A helical minibinder against the metallothiol transferase FosB

An arginine on a target helix, met by an aromatic ring, a leucine and acidic side chains from the binder, was the most distinctive residue of this site. The target was the metallothiol transferase FosB from Alkalicoccobacillus, and the binder was a 71-residue helical miniprotein.

Target sequence: MIQGLGHITFSVTNMARSVRFYQAILGASPTVHGEKTAYFEVAGLWIALNLEDGIPRKDIYDSYTHVAFSVRSQDLTRLRLLLESIDADILPGRNRSVEGEGDSIYFRDPDGHLLEFHTGNITQRKEHYKKTNPSLLTNFND

Starting binder sequence: GIEELVEEFKERAKNATSIEALEKLFYAIKDEFWEVYEESGDDDDDYEDLKLLVEAAKIVRKALDEMEAKQ

The two are predicted to dock like this:
Amino acid sequence: MIQGLGHITFSVTNMARSVRFYQAILGASPTVHGEKTAYFEVAGLWIALNLEDGIPRKDIYDSYTHVAFSVRSQDLTRLRLLLESIDADILPGRNRSVEGEGDSIYFRDPDGHLLEFHTGNITQRKEHYKKTNPSLLTNFND
Amino acid sequence: GIEELVEEFKERAKNATSIEALEKLFYAIKDEFWEVYEESGDDDDDYEDLKLLVEAAKIVRKALDEMEAKQ
Repeated sequence: MIQGLGHITFSVTNMARSVRFYQAILGASPTVHGEKTAYFEVAGLWIALNLEDGIPRKDIYDSYTHVAFSVRSQDLTRLRLLLESIDADILPGRNRSVEGEGDSIYFRDPDGHLLEFHTGNITQRKEHYKKTNPSLLTNFND
Repeated sequence: GIEELVEEFKERAKNATSIEALEKLFYAIKDEFWEVYEESGDDDDDYEDLKLLVEAAKIVRKALDEMEAKQ
């Protein structure tokens, strides 16, 4: 039986650049740091960076595949300042109901990996769908 | 205060001659950012101090980019 999320690995082309980026946004130093590998341990997460040369990056930049970090809504303004301080590629906002879907900042790391600071949760999202699109719920009318 | 510390960071960035010096400065600014953030708790009275630290960080980030591009 799956016990939980073990880790997430990001493929990076410049270890020092990516460690600066992830240390800034995670607010923690790496607990493992070598030439080709860095690990961060934050909020019960294991985030890994692996150095990989010579792989194409365009499909990463074009992909919607992403990781969302849960954050408090009162922190979003200061987290945006944090992202500006590292010249993160902050994407345009999405049209969302903040009360039903939460709020987000989407941004890319230096290698194009899509990331998100997100204030919502799955319980909130399901309650929102009960009101707006109940056909999306698999057990709505028990 | 933070104004005096930020001016010191900016001077160190202007005078830095190595990537190592700029990286140490980058991390010092980030440590200060998180320290100011944590001391304020949940309120927003730290916003102007954080903005000053952001300006210093942008200078350091630009200098790092320029120096790394020459390698």

That arginine was the target's Arg20. The starting binder laid its second and third helices across it and across a helical stretch of the target running from Asp75 to Ile86, which carried another arginine, Arg78. Structures and outcomes alike were computed, not measured, with each substitution's effect inferred from the modelled interface. Every variant was made from the incumbent, the best design up to that point, and compared with it.

1. Isoleucine in place of Asp46, on the binder's third helix, left predicted binding about the same. The aspartate had formed a salt bridge with the target's Arg78, whereas isoleucine found no lasting partner. The binder's Asp42 switched from the target's Arg72 to Arg78, which may have made up for the loss. The starting design remained the incumbent.

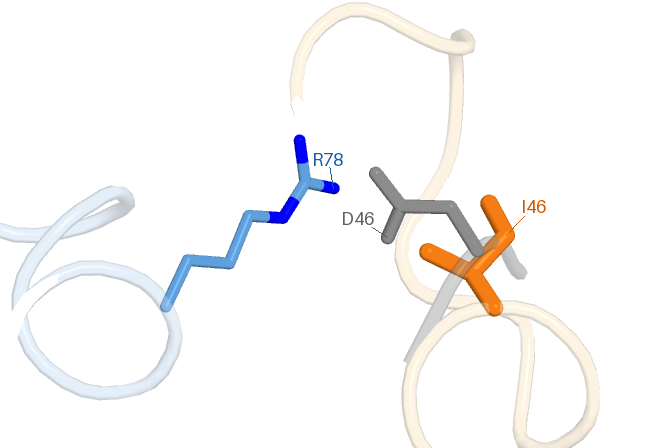
Isoleucine in place of binder Asp46 beside target Arg78, with the old side chain in gray, the new one in orange and target residues in blue. The close-ups each come from a single predicted structure, whose polar contacts are dashed; the text follows the consensus of the predictions, so the two can differ.

2. Arginine in place of Glu23, on the second helix, was predicted to impair binding severely. The glutamate had paired with the target's Arg20, and the variant could not be placed on the target with any confidence. Repulsion between the two arginines was the likely cause. Glu23 stayed.

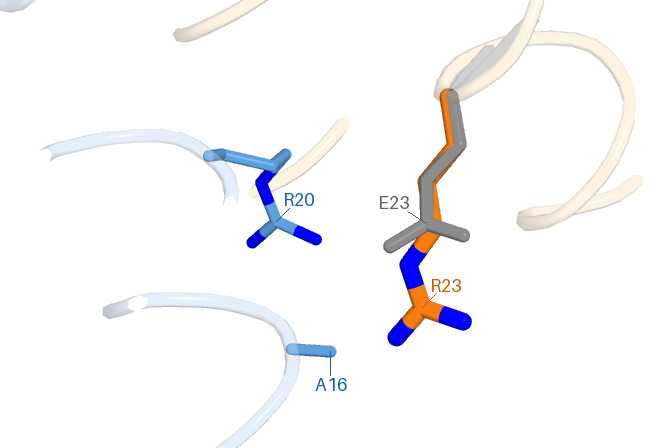
Arginine in place of binder Glu23 near target Ala16 and Arg20, with the variant laid onto the earlier design's pose.

3. With methionine in place of Phe26, also on the second helix, the design ranked far worse. The ring had rested against the target's Arg20 and Ile86, bridging the two sides of the site, and methionine held neither. The binder shifted, and its Glu23 and Tyr27 also let go of Arg20. A flexible chain apparently could not stand in for a flat, rigid ring, so Phe26 was kept.

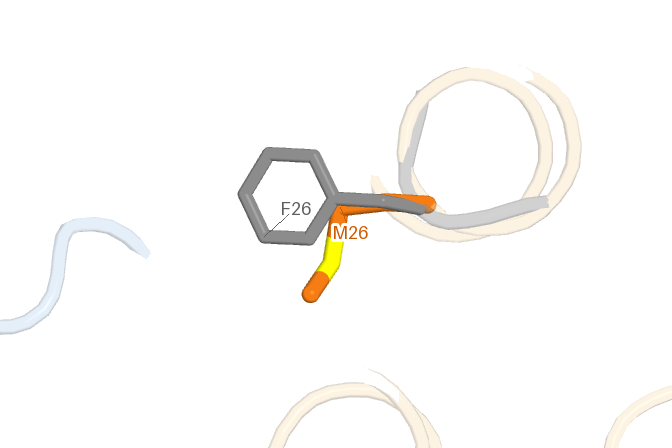
Methionine in place of binder Phe26, with the old binder laid onto the new pose and no target residue close enough to be drawn.

4. Tyrosine in place of Phe9, on the first helix, was predicted to improve binding. Neither residue made steady contact with the target. Elsewhere, the binder's Tyr37 gained packing against the target's Leu79, and backbone hydrogen bonds to Arg78 came from binder Tyr37 and Ser40 instead of Asp43, while Asp46 lost its salt bridge. The added hydroxyl may have adjusted how the binder's helices sat together, but the contacts gave no direct explanation. This variant became the incumbent.

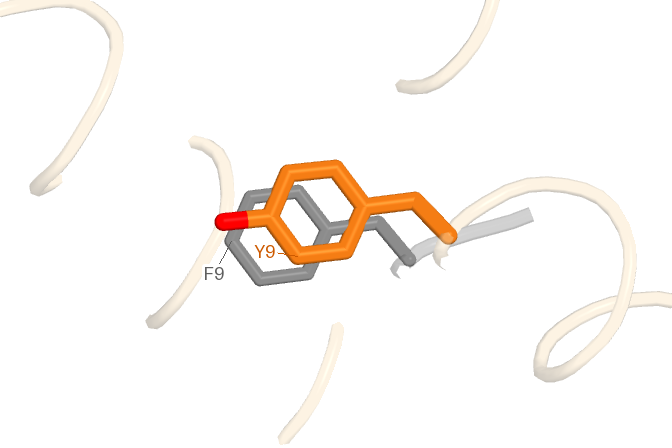
Tyrosine in place of binder Phe9, with no target residue close enough to be drawn.

5. Phenylalanine in place of Tyr27, together with leucine in place of Lys30, made a poorer predicted binder. On the second helix, the new ring still lay against the target's Arg20 and Gln23, while the leucine kept the lysine's contact with Ala24 but not with Gln23. The binder's Trp34 also lost its hydrogen bond to the backbone of target Ala24. Both substitutions removed polar groups, but their effects could not be separated, and the pair was dropped.

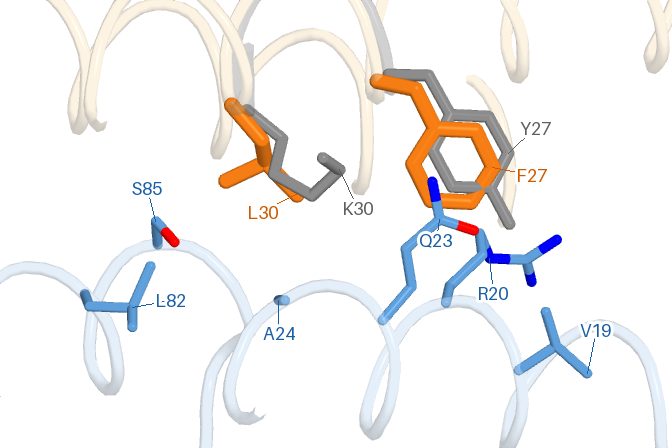
Phenylalanine in place of binder Tyr27 and leucine in place of Lys30, among target Val19, Arg20, Gln23, Ala24, Leu82 and Ser85.

6. Tryptophan in place of Tyr37, toward the end of the second helix, was expected to give a stronger binder. Tyrosine had packed against the target's Asp75, Arg78 and Leu79 and hydrogen-bonded to Asp75 and, through the backbone, Arg78. Tryptophan kept the packing without those bonds. Its broader ring probably covered the leucine and the long arginine side chain more fully, which suggested that surface coverage mattered more here than hydrogen bonding. Trp37 was carried forward alongside Tyr9.

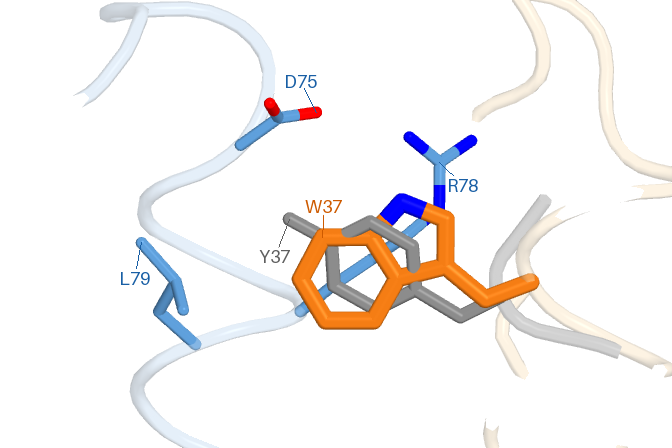
Tryptophan in place of binder Tyr37 against target Asp75, Arg78 and Leu79.

7. A variant with leucine in place of Lys30 and glutamine in place of Ala57 was predicted to bind more tightly. The lysine had by now been touching only the target's Ala24, and leucine reached Gln23 as well. On the third helix, glutamine lay against the target's Ser85, as alanine had, but offered a longer, polar side chain. The salt bridge from binder Asp46 to target Arg78 also returned. Leu30 had appeared in the poorer variant 5, so its value may have depended on context, and neither substitution could be credited alone. Both joined the incumbent.

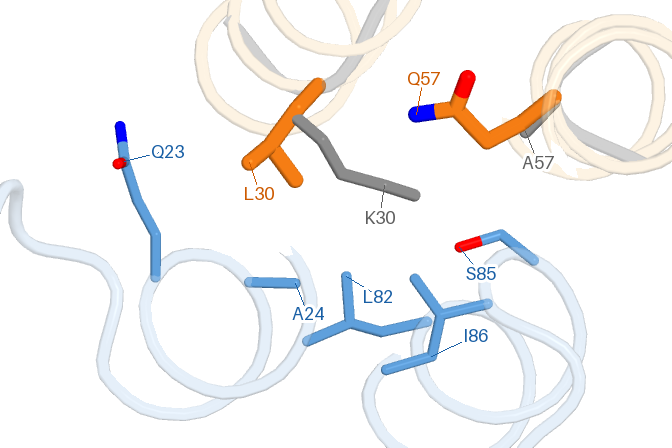
Leucine in place of binder Lys30 and glutamine in place of Ala57, near target Gln23, Ala24, Leu82, Ser85 and Ile86.

8. Phenylalanine in place of Leu50 and lysine in place of Arg61, both on the third helix, ranked about level with the incumbent. Phenylalanine leaned on the target's Arg78 as leucine had. Lysine kept the arginine's contact with target Ile86 but gave up its salt bridge with Asp87, which therefore seemed dispensable in this combination. Neither was adopted.

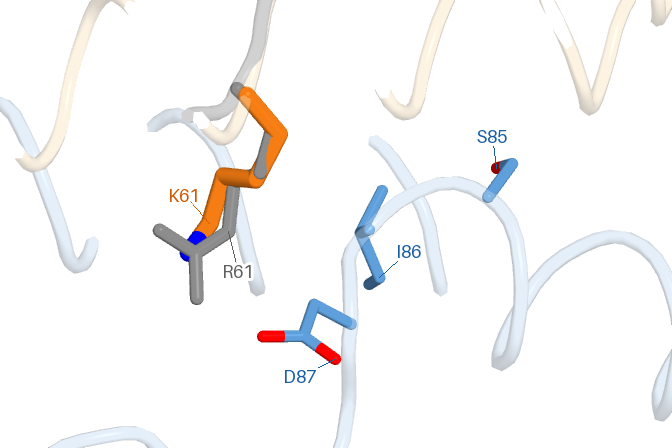
Lysine in place of binder Arg61 near target Ser85, Ile86 and Asp87.

9. Predicted binding hardly moved with phenylalanine in place of Trp37 and isoleucine in place of Asp46. The smaller ring still covered the target's Asp75, Arg78 and Leu79, and the residue gained a backbone hydrogen bond to Arg78. Isoleucine only grazed that arginine, and binder Asp42 again took over the salt bridge. The acidic residues around the binder's loop appeared able to cover for each other. The incumbent stood.

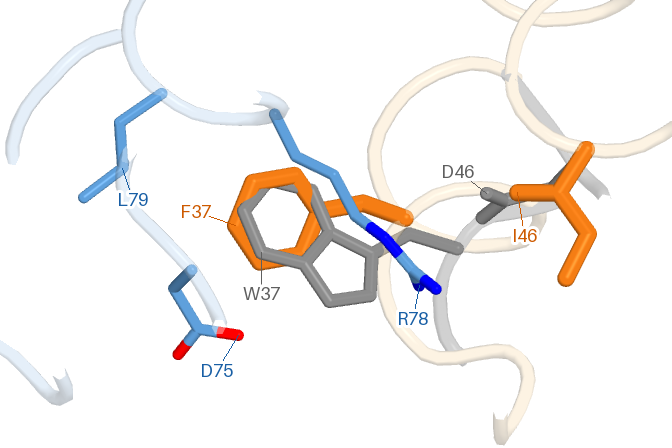
Phenylalanine in place of binder Trp37 and isoleucine in place of Asp46, beside target Asp75, Arg78 and Leu79.

10. Aspartate in place of Phe26, combined with lysine in place of Arg61, was predicted to bind more weakly. Aspartate lost the ring's contact with target Ile86 and scarcely reached Arg20, despite their opposite charges. Lysine touched target Ile86 and Asp87 without forming a salt bridge. Since Lys61 had been tolerated in variant 8 and replacing Phe26 had been costly in variant 3, the missing ring was the likelier cause. The pair was discarded.

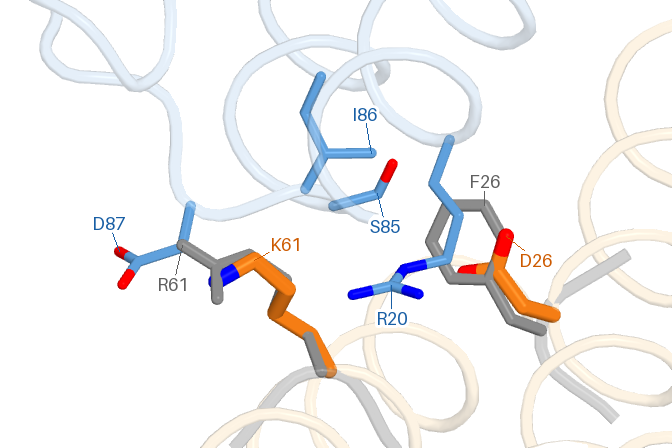
Aspartate in place of binder Phe26 and lysine in place of Arg61, near target Arg20, Ser85, Ile86 and Asp87.

11. Glutamate in place of Lys58 and tryptophan in place of Leu64, both on the third helix, made no clear difference to predicted binding. The lysine had touched the target's Glu84, and glutamate, of like charge, made no steady contact. Tryptophan took over the leucine's packing against target Arg20, but binder Glu68 lost its salt bridge to that arginine. Any gain from the larger ring may have been offset, and the incumbent was unchanged.

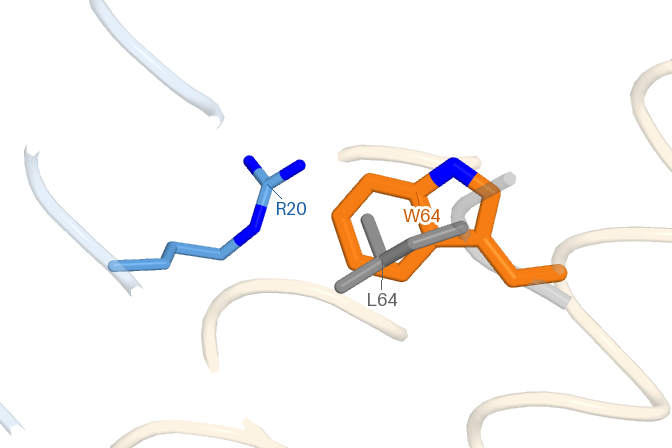
Tryptophan in place of binder Leu64 beside target Arg20.

12. Valine in place of Leu30, with arginine in place of Leu50, produced a much poorer predicted binder. The shorter valine kept the target's Ala24 but lost Gln23. Arg50 packed against target Arg78 and Leu81, setting a positive charge beside Arg78 where the leucine had been neutral. Repulsion was a plausible cause, echoing variant 2, though the valine could have contributed. Both leucines stayed.

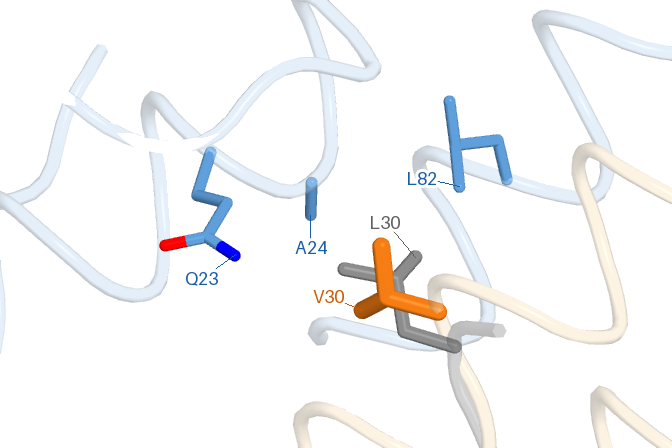
Valine in place of binder Leu30 near target Gln23, Ala24 and Leu82.

13. With glutamine in place of Ser40, at the end of the second helix, the ranking was essentially unchanged. Serine had only brushed the target's Arg78, and the longer glutamine hydrogen-bonded to it. Binder Asp46 lost its salt bridge at the same time, so one polar partner seemed simply to have replaced another. Ser40 was retained.

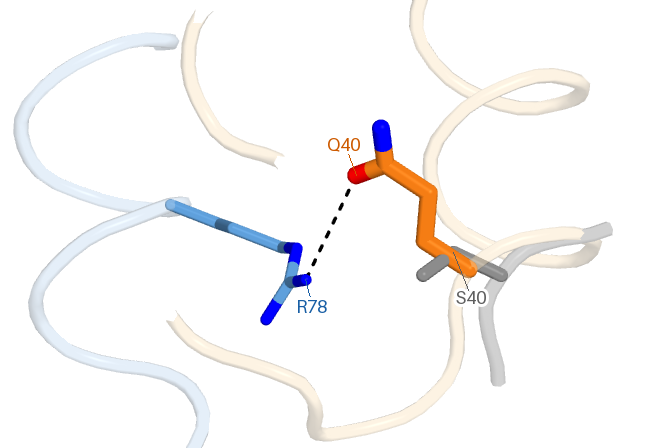
Glutamine in place of binder Ser40 beside target Arg78.

14. Threonine in place of Glu23 was predicted to bind about as well as the incumbent. The glutamate's packing and salt bridge with target Arg20 dwindled to a marginal contact. The bridge thus appeared optional, which suggested that the trouble in variant 2 came from introducing arginine more than from removing glutamate. The incumbent kept Glu23.

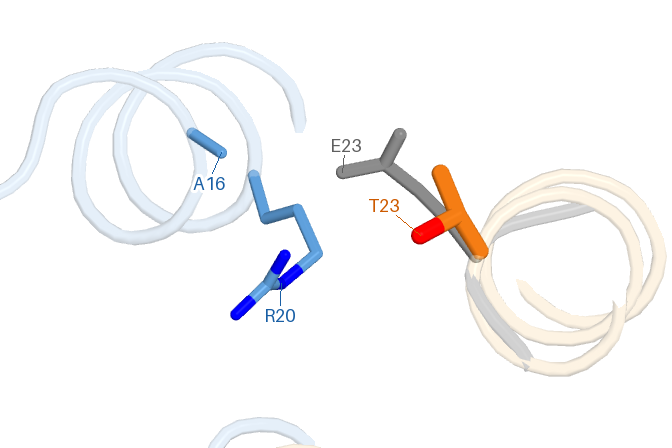
Threonine in place of binder Glu23 near target Ala16 and Arg20.

15. Serine in place of Lys58 and tyrosine in place of Leu64 together ranked neither better nor worse. Serine lost the contact with target Glu84. Tyrosine packed against target Arg20 and added a hydrogen bond, while the salt bridge from binder Glu68 disappeared. As in variant 11, the pair looked like an even exchange, and it was not taken up.

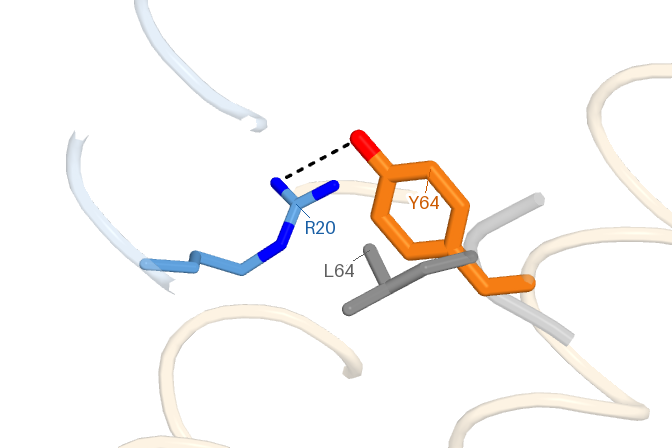
Tyrosine in place of binder Leu64 beside target Arg20.

16. Phenylalanine in place of Trp37 and threonine in place of Val54 gave a comparable predicted binder. Phenylalanine again packed against the target's Asp75, Arg78 and Leu79, with a backbone hydrogen bond to Arg78. On the third helix, the more polar threonine kept target Glu84 and Ser85 but lost Leu81. With variant 9, this suggested that either ring could serve at position 37, although phenylalanine was never tried alone. The incumbent held.

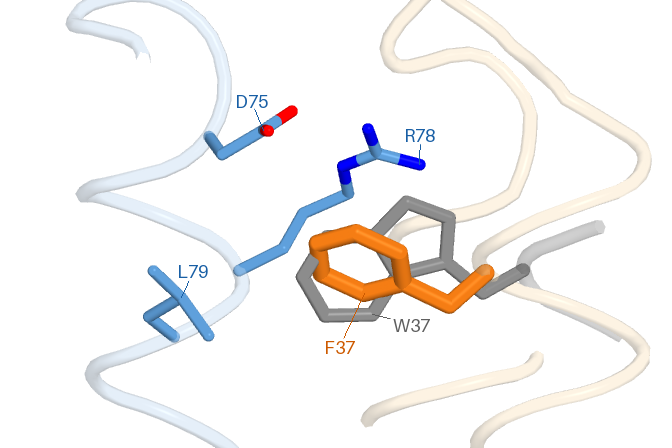
Phenylalanine in place of binder Trp37 against target Asp75, Arg78 and Leu79.

17. Histidine in place of Glu68, near the end of the third helix, had little effect on predicted binding. It traded the salt bridge with target Arg20 for a hydrogen bond to Asn14, in a target loop. This position at the rim seemed to accept either polar interaction, and Glu68 remained.

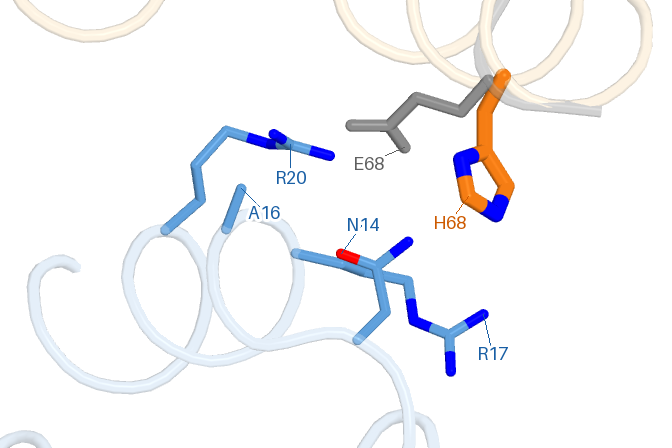
Histidine in place of binder Glu68 near target Asn14, Ala16, Arg17 and Arg20.

18. Tyrosine in place of Leu64, on its own, ranked much like the incumbent. It again added a hydrogen bond to the leucine's packing against target Arg20, and binder Glu68 again lost its salt bridge. That loss accompanied every aromatic tried at position 64, suggesting that the ring and the glutamate competed for the arginine. Leu64 was kept.

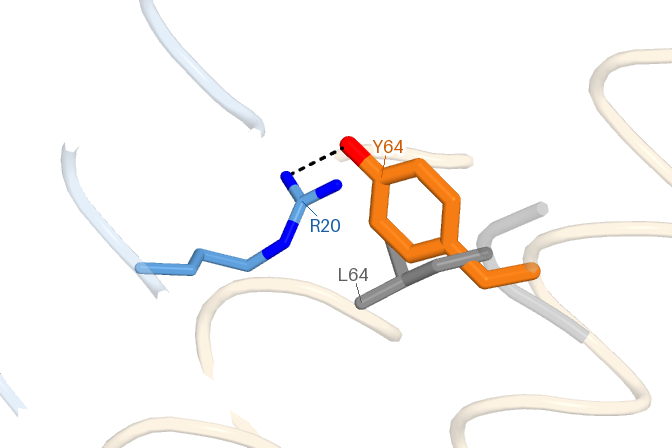
Tyrosine in place of binder Leu64 next to target Arg20.

The best design overall was variant 7, carrying Tyr9, Leu30, Trp37 and Gln57. It ranked far better than the starting design, and its interface was predicted with confidence.

Final binder sequence: GIEELVEEYKERAKNATSIEALEKLFYAILDEFWEVWEESGDDDDDYEDLKLLVEAQKIVRKALDEMEAKQ

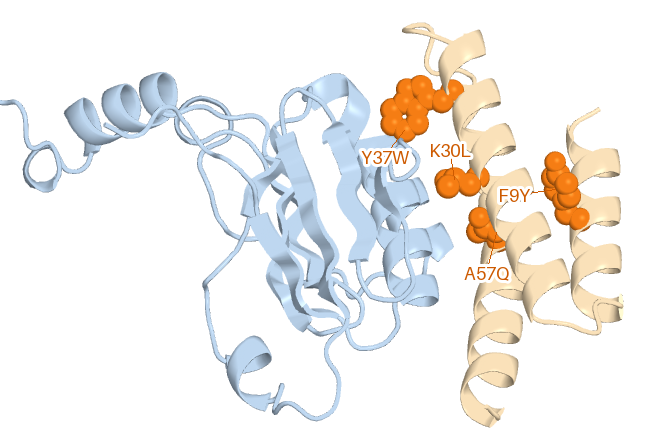
The whole final complex, with the target in pale blue, the binder in pale orange and the side chains that differ from the start as orange spheres.

The predictions favored a binder that laid rings and other nonpolar side chains against the target's two arginines. Phenylalanine at binder position 26, spanning target Arg20 and Ile86, looked especially important. Position 37 favored tryptophan over tyrosine against target Asp75, Arg78 and Leu79, with phenylalanine tolerated in paired substitutions, and position 50 accepted leucine or phenylalanine beside Arg78. Leu30 and Gln57 were favored as a pair, and Tyr9 helped from outside the interface. Binder Tyr27, Phe33, Trp34 and Tyr47 supplied further aromatic packing, though their individual worth was not established.

The predictions were more forgiving at binder positions 40, 46, 58, 61, 64 and 68, where single salt bridges and hydrogen bonds could be exchanged with little effect. Position 23 accepted an acidic or a small neutral residue. What they argued against was giving up the ring at position 26 and placing arginine opposite the target's own arginines, at position 23 and probably at position 50.